# Mutating a minibinder against a nucleotidyltransferase domain

The target is a nucleotidyltransferase domain-containing protein from Ignavibacteria, possibly just one domain of it. Its binding site spans helices, strands and loops, with hydrophobic side chains lying among charged ones.

Target sequence: MIKLNMDKKYNREYAIEKVKEFAALLKFNNIKVDAVYLFGSFTSDKEDLQWSDIDVAVVSDDFSEFRFEDNKRLIPLAIKVERRIETHPYTIKDFENSPFVHDEIKSKGLRMNI

The starting binder, with 70 residues and three helices: MKFTKEQKRLAIAVYKKAFSKLSLLVLEQGDLDGDELKNKFMEFVDEILKEFSPEQQKYIKAYIKVIRQQ

Backbone model:
């Protein structure tokens, strides 16, 4: 019991679990979730994840074209699940047309199974 | 404008620091609208950038626009 497993606490498996909890919370709060991606440090070969954010893209056709307004809804919910979640809301259109999404999320990220 | 891997890494680090400050602000002041949040985010970015050279400030701001897609 006494072993603190830093990899277990802040590894990819932990991040996936928290992203799934976040997606469930969004749905409970009547936010349509068309897709969710984990990206950034938790999808790379980084060894020191202890201080890394959990980068989450949320795709929804219910979002506006103004991400700061969408983040107003997402940030409080993300913090209830895990304070290190960094939220990146996208409409379906913006997700398809973003160079950042192409280079960092679709090519390197992990799509959640839901 | 093209970015080196190091320029992207630095811009992402600044973005994350500003986003963390924004998240705390959202918790403290739940009545801010999206425009106010955008303005505050950019203020946090500008504040953080005071530690950087003018050249660094240029490419960091440019890549943050790529991240935001605005």
């Amino acid at each position: 019991m006494i072993k603190l497993n830093m990899d277990k606490k802040y590894n990819r498996e932990y991040a996936i679990e928290k992203v799934k909890e976040f997606a469930a919370l969004l749905k409970f709060n009547n936010i349509k979730v068309d897709a969710v991606y984990l990206f950034g440090s938790f999808t790379s070969d980084k060894e020191d994840l202890q201080w890394s954010d959990i980068d989450v893209a949320v795709v929804s056709d219910d979002f506006s074209e103004f991400r700061f307004e969408d983040n107003k809804r997402l940030i409080p919910l993300a913090i209830k699940v895990e304070r290190r979640i960094e939220t990146h809301p996208y409409t379906i259109k913006d997700f398809e047309n973003s160079p950042f999404v192409h280079d960092e999320i679709k090519s390197k990220g992990l799509r959640m199974n839901i | 404008m093209k970015f080196t891997k190091e320029q992207k890494r630095l811009a992402i680090a600044v973005y994350k620091k500003a986003f963390s400050k924004l998240s705390l602000l959202v918790l403290e002041q739940g009545d801010l609208d999206g425009d106010e949040l955008k303005n505050k985010f950019m203020e946090f970015v500008d504040e953080i950038l005071k530690e950087f050279s003018p050249e660094q400030q240029k490419y960091i701001k440019a890549y943050i626009k790529v991240i935001r897609q605005q």

Binder helix 1 runs past target Ile75, Pro76 and Ile79 and an acidic cluster of Asp53, Asp55 and Glu86. Helix 2 covers target Phe66 and Phe68, and helix 3 reaches target Arg67 and Phe100.

Every structure here is modeled, and every binding outcome is a prediction from those models rather than a measurement. Each mutant is built on and compared with the parent, the best design so far.

## D35V/I67E

D35V/I67E appears detrimental to predicted binding. Binder Val35 loses the contact Asp35 makes with target Phe66. Binder Glu67 keeps touching target Phe100 and adds a salt bridge to Arg67 and a hydrogen bond to Ser98. However, the binder shifts, and its Tyr15 leaves target Glu86 and His88, so the local gains may cost more than they return.

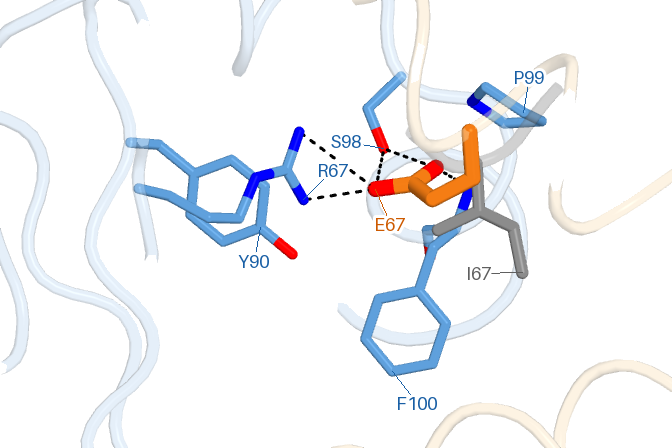
I67E near target Arg67, Ser98 and Phe100 (blue), with the old side chain gray, the new one orange and the old binder laid onto the new pose. Throughout, dashed lines are the polar contacts of just the one model drawn; a bond that most other predictions lack is treated as absent in the text.

## K38Y/I67L

Honestly, the K38Y/I67L mutant looks like a large step backward in the model. Binder Tyr38 rests on target Phe66 and Phe68 as lysine does, while binder Leu67 stays against target Phe100 and adds a backbone hydrogen bond to Arg67. Binder Asp35 and Gln69 lose contacts, but the pair cannot tell us which mutation is responsible.

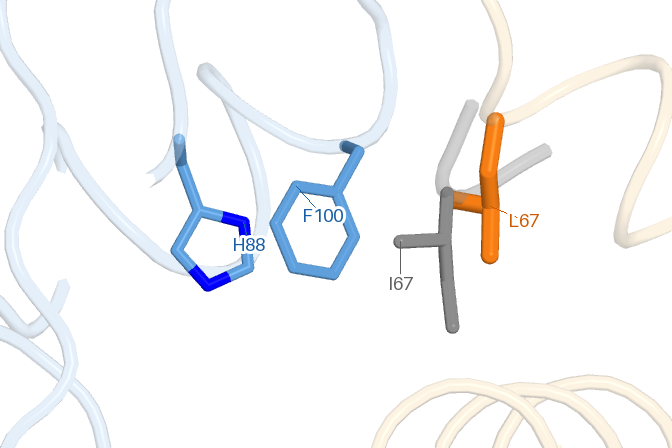
I67L beside target His88 and Phe100.

## F19G/G34D

Against the target, F19G/G34D is predicted to perform far worse than the parent. In the parent, binder Phe19 lies against target Asn71, Ile75 and Glu86, and binder Gly34 makes a backbone hydrogen bond to target Glu69. The mutant cannot be placed reliably. Losing the ring could matter, as could adding an acid near a glutamate.

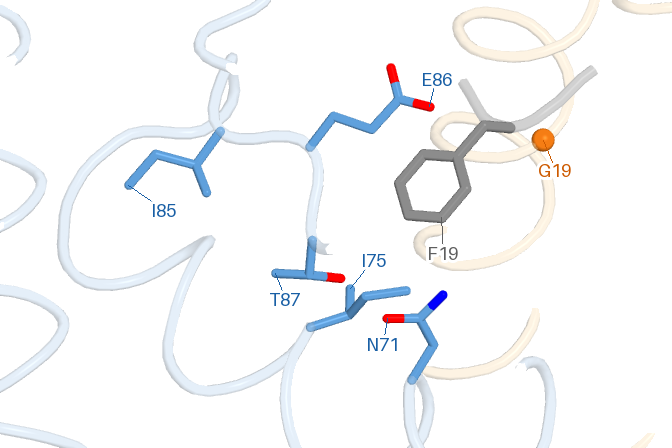
F19G with target Asn71, Ile75 and Glu86.

## L32D/G34D

In our computational screen, L32D/G34D is predicted to weaken binding greatly. The parent's Leu32 and Gly34 use their backbones to hydrogen-bond to target Lys72 and Glu69. Two aspartates might disturb this turn into helix 2, though there is no trustworthy model of the complex to check.

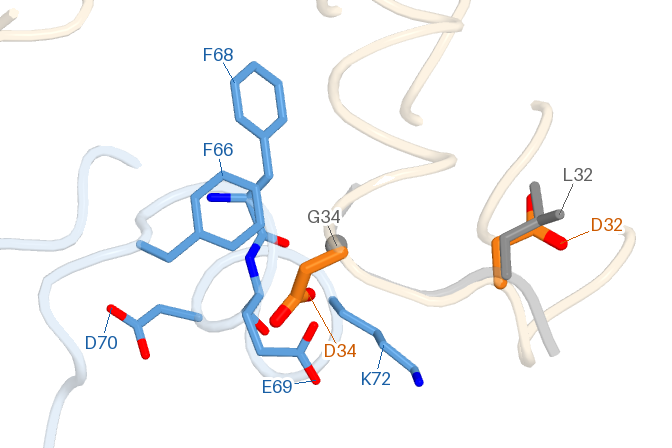
L32D/G34D laid onto the parent's pose, near target Glu69 and Lys72.

## I67L on the starting design

I67L is expected to weaken binding sharply. Binder Leu67 retains target Phe100 and gains a backbone hydrogen bond to Arg67. The losses are on helix 1, where binder Tyr15 leaves target Glu86 and His88, and binder Lys16 loses its salt bridge to target Asp53. On this parent, the leucine is enough to do harm without K38Y.

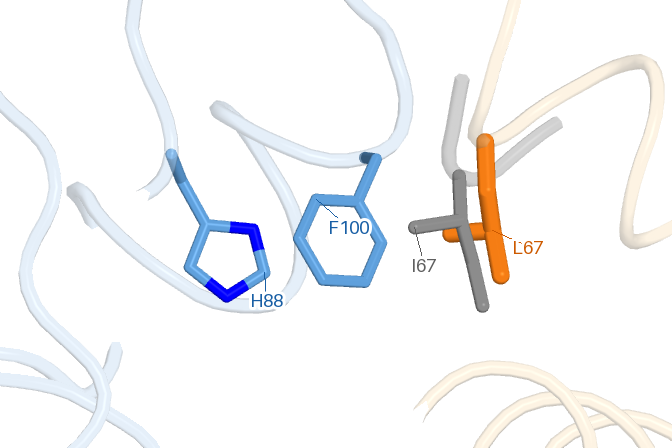
I67L alone, with target His88 and Phe100.

## S23A

S23A appears beneficial to predicted binding. As serine or alanine, binder residue 23 only grazes target Ile75 and Ile79, and elsewhere binder Gln70 gains contact with target Phe66. Alanine favors helices and puts no hydroxyl beside those hydrophobic residues, which may explain the gain. S23A is carried forward.

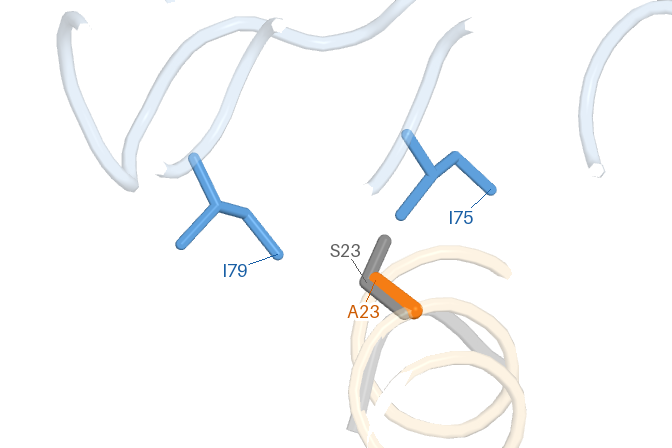
S23A facing target Ile75 and Ile79.

## K38Y

Honestly, K38Y looks like a wash in the model. Either side chain at this helix 2 position covers target Phe66 and Phe68, suggesting that lysine's hydrocarbon stem already serves the purpose. Binder Arg68 gains a contact while binder Leu32 and Asp35 lose theirs. The parent keeps Lys38.

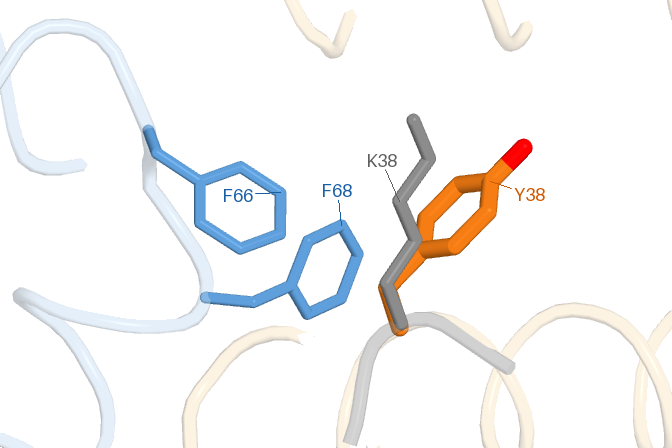
K38Y against target Phe66 and Phe68.

## I12T/D35Q

The I12T/D35Q mutant is predicted to perform better than the parent. Binder residue 12, on helix 1, has no lasting target contact before or after. On helix 2, binder Gln35 merely brushes target Phe66, which Asp35 touches more fully. The contacts do not explain the gain, and neither mutation can take sole credit. Both join the parent.

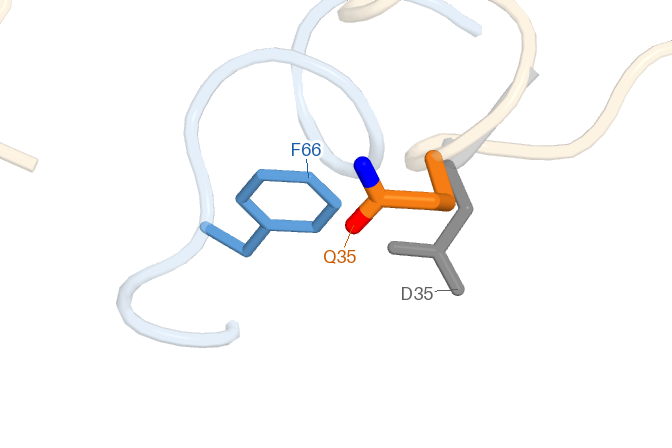
D35Q beside target Phe66.

## K16Y

Our screen predicts that K16Y leaves binding about unchanged. Binder Lys16 forms salt bridges with target Asp55 and Glu86, whereas tyrosine leans on target Asp53. The ring's packing may compensate for the lost charge pairing. The parent retains lysine.

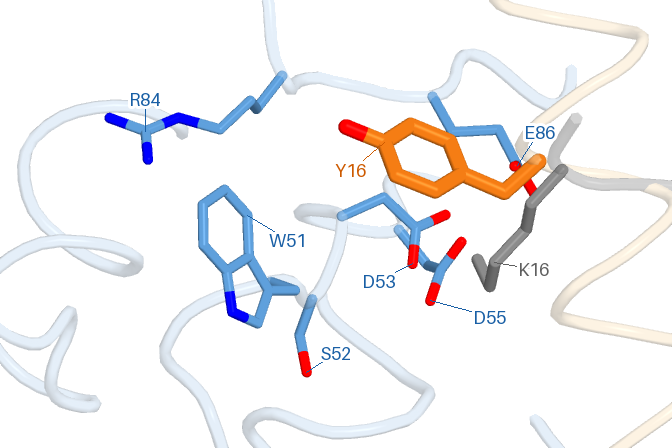
K16Y among target Asp53, Asp55 and Glu86.

## R68I

R68I is expected to improve binding. At the end of binder helix 3, both arginine and isoleucine sit against target Arg67 and Phe68. With the partners unchanged, a plausible inference is that isoleucine suits the aromatic ring while removing a positive charge beside the target's arginine. This mutant becomes the parent.

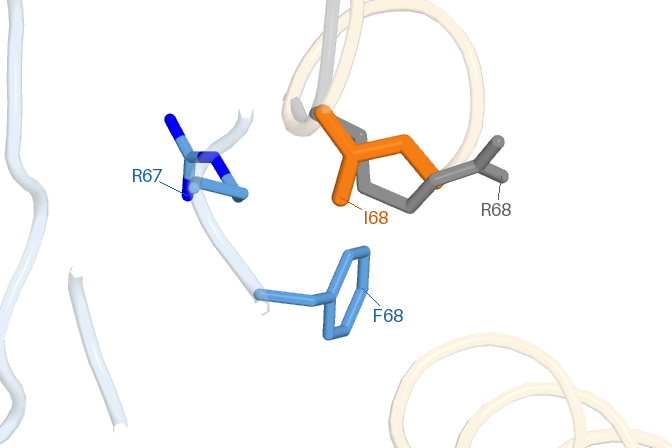
R68I next to target Arg67 and Phe68.

## Y15D/G34H

Y15D/G34H appears severely detrimental to predicted binding. Binder Asp15 forms a salt bridge with target Arg67 but gives up the tyrosine's packing against Glu86 and His88. Binder His34 touches target Phe66 in place of glycine's backbone hydrogen bond to Glu69. The whole binder moves, and either mutation could be the cause.

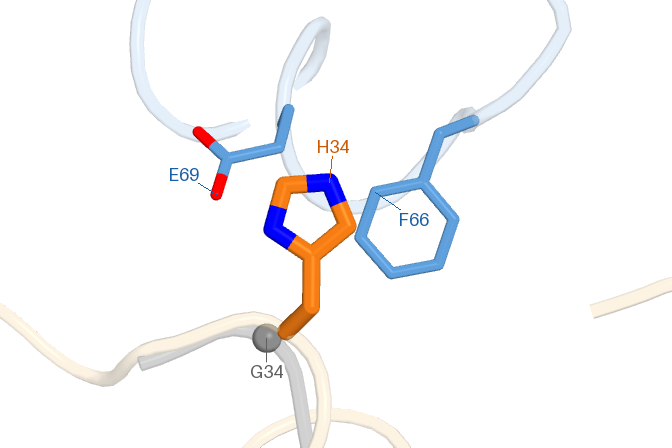
G34H near target Phe66 and Glu69, with the old binder laid onto the new pose.

## F19T/I67V

Frankly, F19T/I67V looks like a major step backward in the model. Binder Val67 keeps isoleucine's contacts with target Arg67 and Phe100. Binder Thr19 only skims target Glu86 and His88, where phenylalanine presses against Ile75, Glu86 and Thr87. That casts suspicion on the lost ring, although the pair does not isolate it.

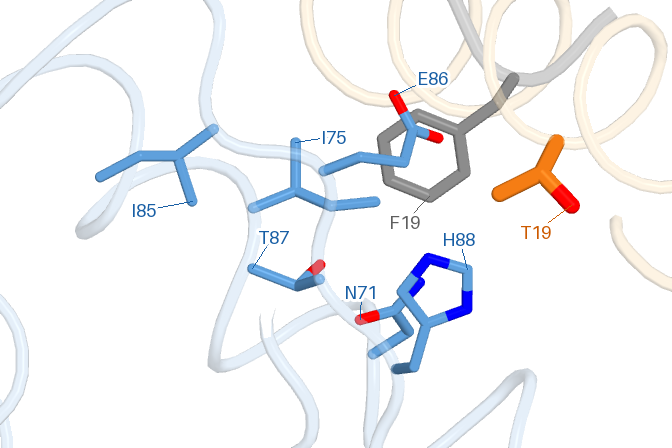
F19T with target Ile75, Glu86, Thr87 and His88.

## I67L on I12T/S23A/D35Q/R68I

Against the target, I67L is now predicted to perform on par with the parent. Leucine preserves the contacts with target Arg67 and Phe100, though binder Phe19 loses target Thr87. The same mutation is very costly on the starting design, so its effect evidently depends on the surrounding sequence. Binder Ile67 stays.

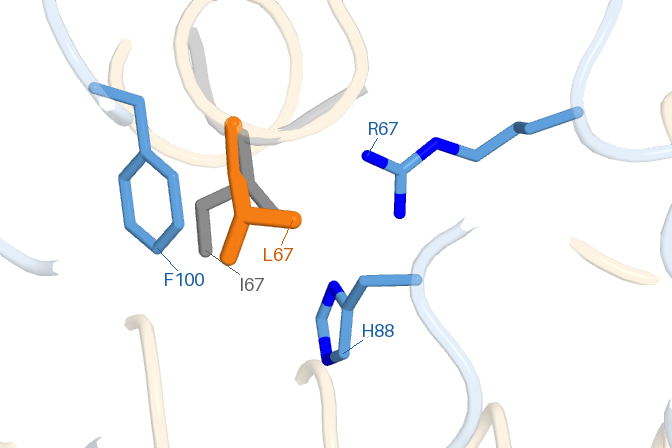
I67L among target Arg67, His88 and Phe100.

## V66N

In our screen, V66N is predicted to leave binding much the same. Both side chains at this helix 3 position hardly reach target Phe100, which may be why a polar one is tolerated. Binder Gln70 loses its contact with target Phe66, and the mutation is not kept.

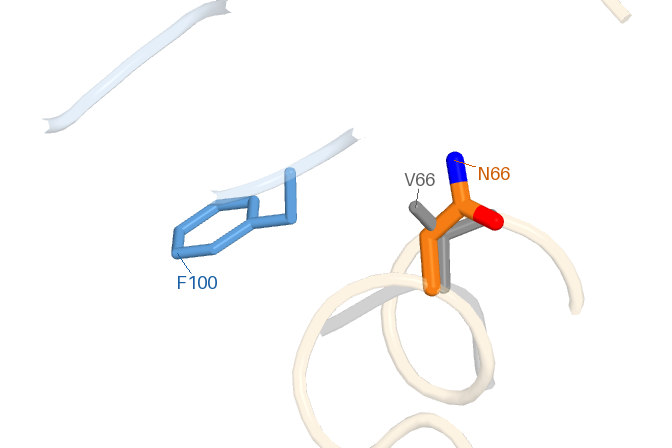
V66N near target Phe100.

## L37F

L37F is expected to weaken binding drastically. Binder Leu37, on helix 2, nestles against target Phe68 and Lys72, and with phenylalanine the model finds no dependable binding arrangement. The larger, rigid ring probably does not fit the space, even though it is hydrophobic too.

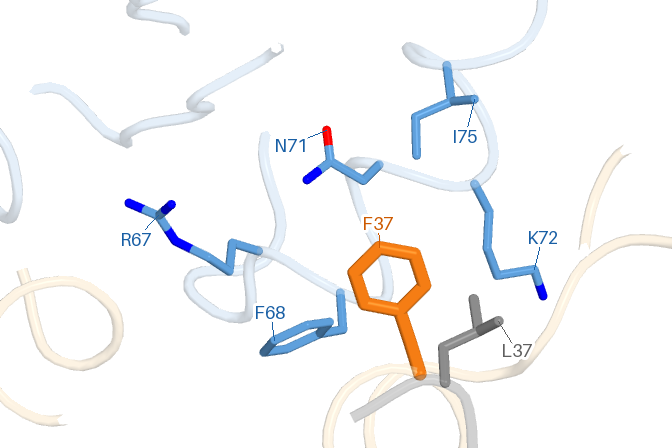
L37F laid onto the parent's pose, beside target Phe68 and Lys72.

## Q35E

Q35E appears inconsequential for predicted binding. Binder glutamine and glutamate are similar in shape, and each makes only glancing contact with target Phe66. The added charge can presumably remain in water. The parent keeps Gln35.

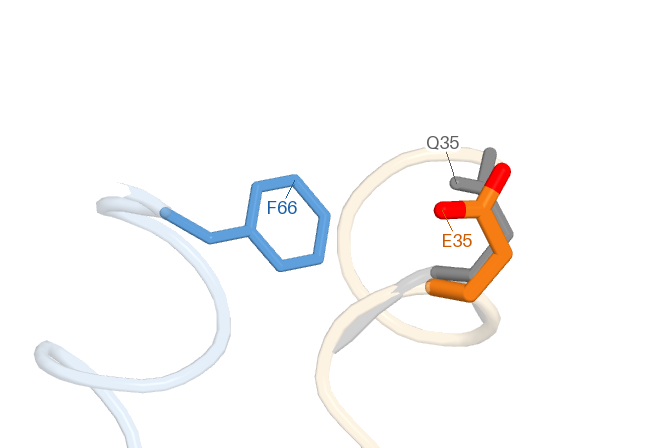
Q35E beside target Phe66.

## K16L

Honestly, K16L looks like a big step backward in the model. Binder Lys16 pairs with target Asp53, Asp55 and Glu86, while leucine scarcely reaches target Phe39, Asp55 and His88. The binder shifts, and its Tyr15 loses a hydrogen bond to target Arg67. Since tyrosine is tolerated on an earlier parent, the likely problem is losing the salt bridges without replacement packing.

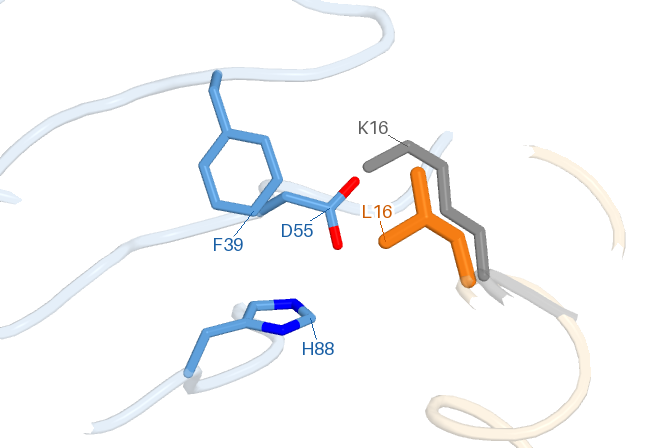
K16L near target Phe39, Asp55 and His88, with the old binder laid onto the new pose.

## F19P

The F19P mutant is predicted to perform far worse than the parent. Binder Pro19 loses the ring's contacts with target Ile75 and Thr87 and only brushes Glu86. Binder Tyr15 and Lys16 also lose packing. Proline tends to distort helices, so backbone strain may add to the cost of the missing ring.

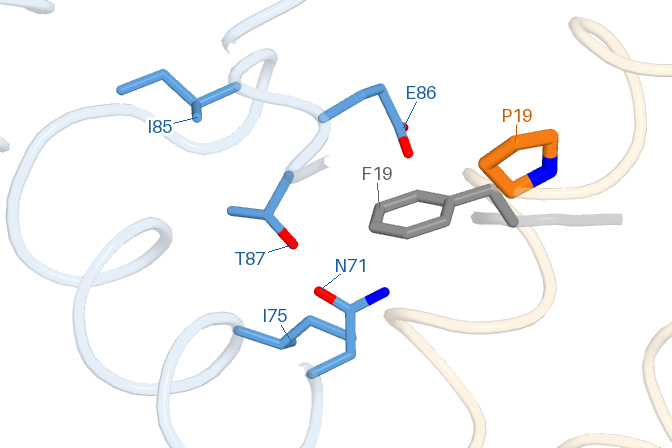
F19P facing target Ile75, Glu86 and Thr87.

## F19N/I68V

In our computational screen, F19N/I68V is predicted to weaken binding. Binder Asn19 loses target Ile75 and makes only faint contact with Asn71, Glu86, Thr87 and His88. Binder Val68 retains target Arg67 but no longer rests on Phe68. Both mutations remove hydrophobic contact, and their effects cannot be separated.

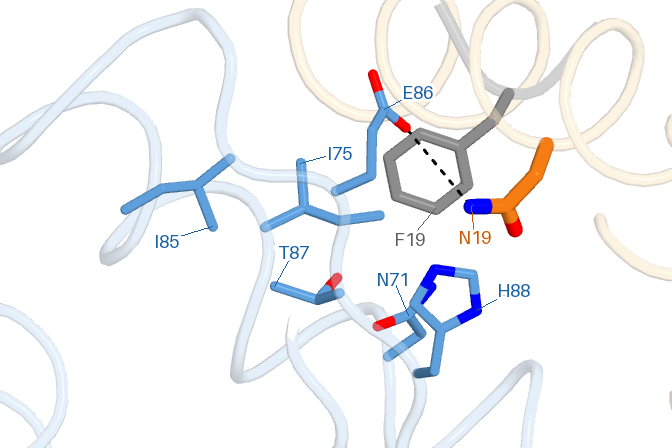
F19N with target Asn71, Ile75, Glu86 and His88.

## I12T/S23A/D35Q/R68I

The best design overall carries I12T/S23A/D35Q/R68I. It is predicted to bind far better than the start, and its interface is modeled with confidence.

Final sequence: MKFTKEQKRLATAVYKKAFSKLALLVLEQGDLDGQELKNKFMEFVDEILKEFSPEQQKYIKAYIKVIIQQ

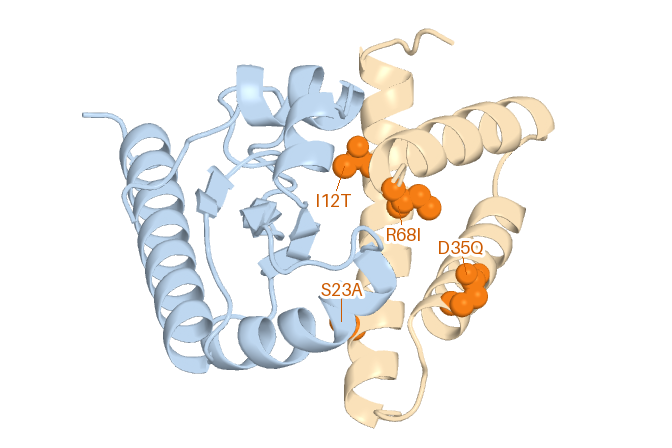
The final complex, with the target pale blue, the binder pale orange and the I12T/S23A/D35Q/R68I side chains as orange spheres.

## What this target wants from a binder

On binder helix 1, the predictions favor a large hydrophobic side chain, Phe19, against target Ile75, and Lys16 at the acidic cluster, where tyrosine is a tolerated alternative. Binder Tyr15 covers target Glu86 and His88, though it is never tested alone. Small, nonpolar Ala23 is preferred to serine, near where binder Val26 and Leu27 meet target Ile75, Pro76 and Ile79.

Around target Phe68, the models favor hydrocarbon surface from binder Leu22, Leu37, Lys38, Phe41 and Ile68. Isoleucine is the safer choice at binder position 67, against target Phe100, while positions 35 and 66 accept polar residues.

The predictions argue against proline at binder position 19, leucine at 16 and phenylalanine at 37. On the weaker evidence of paired mutations, they also disfavor small or polar residues at 19, aspartate at 15 and changes to the Leu32 and Gly34 turn.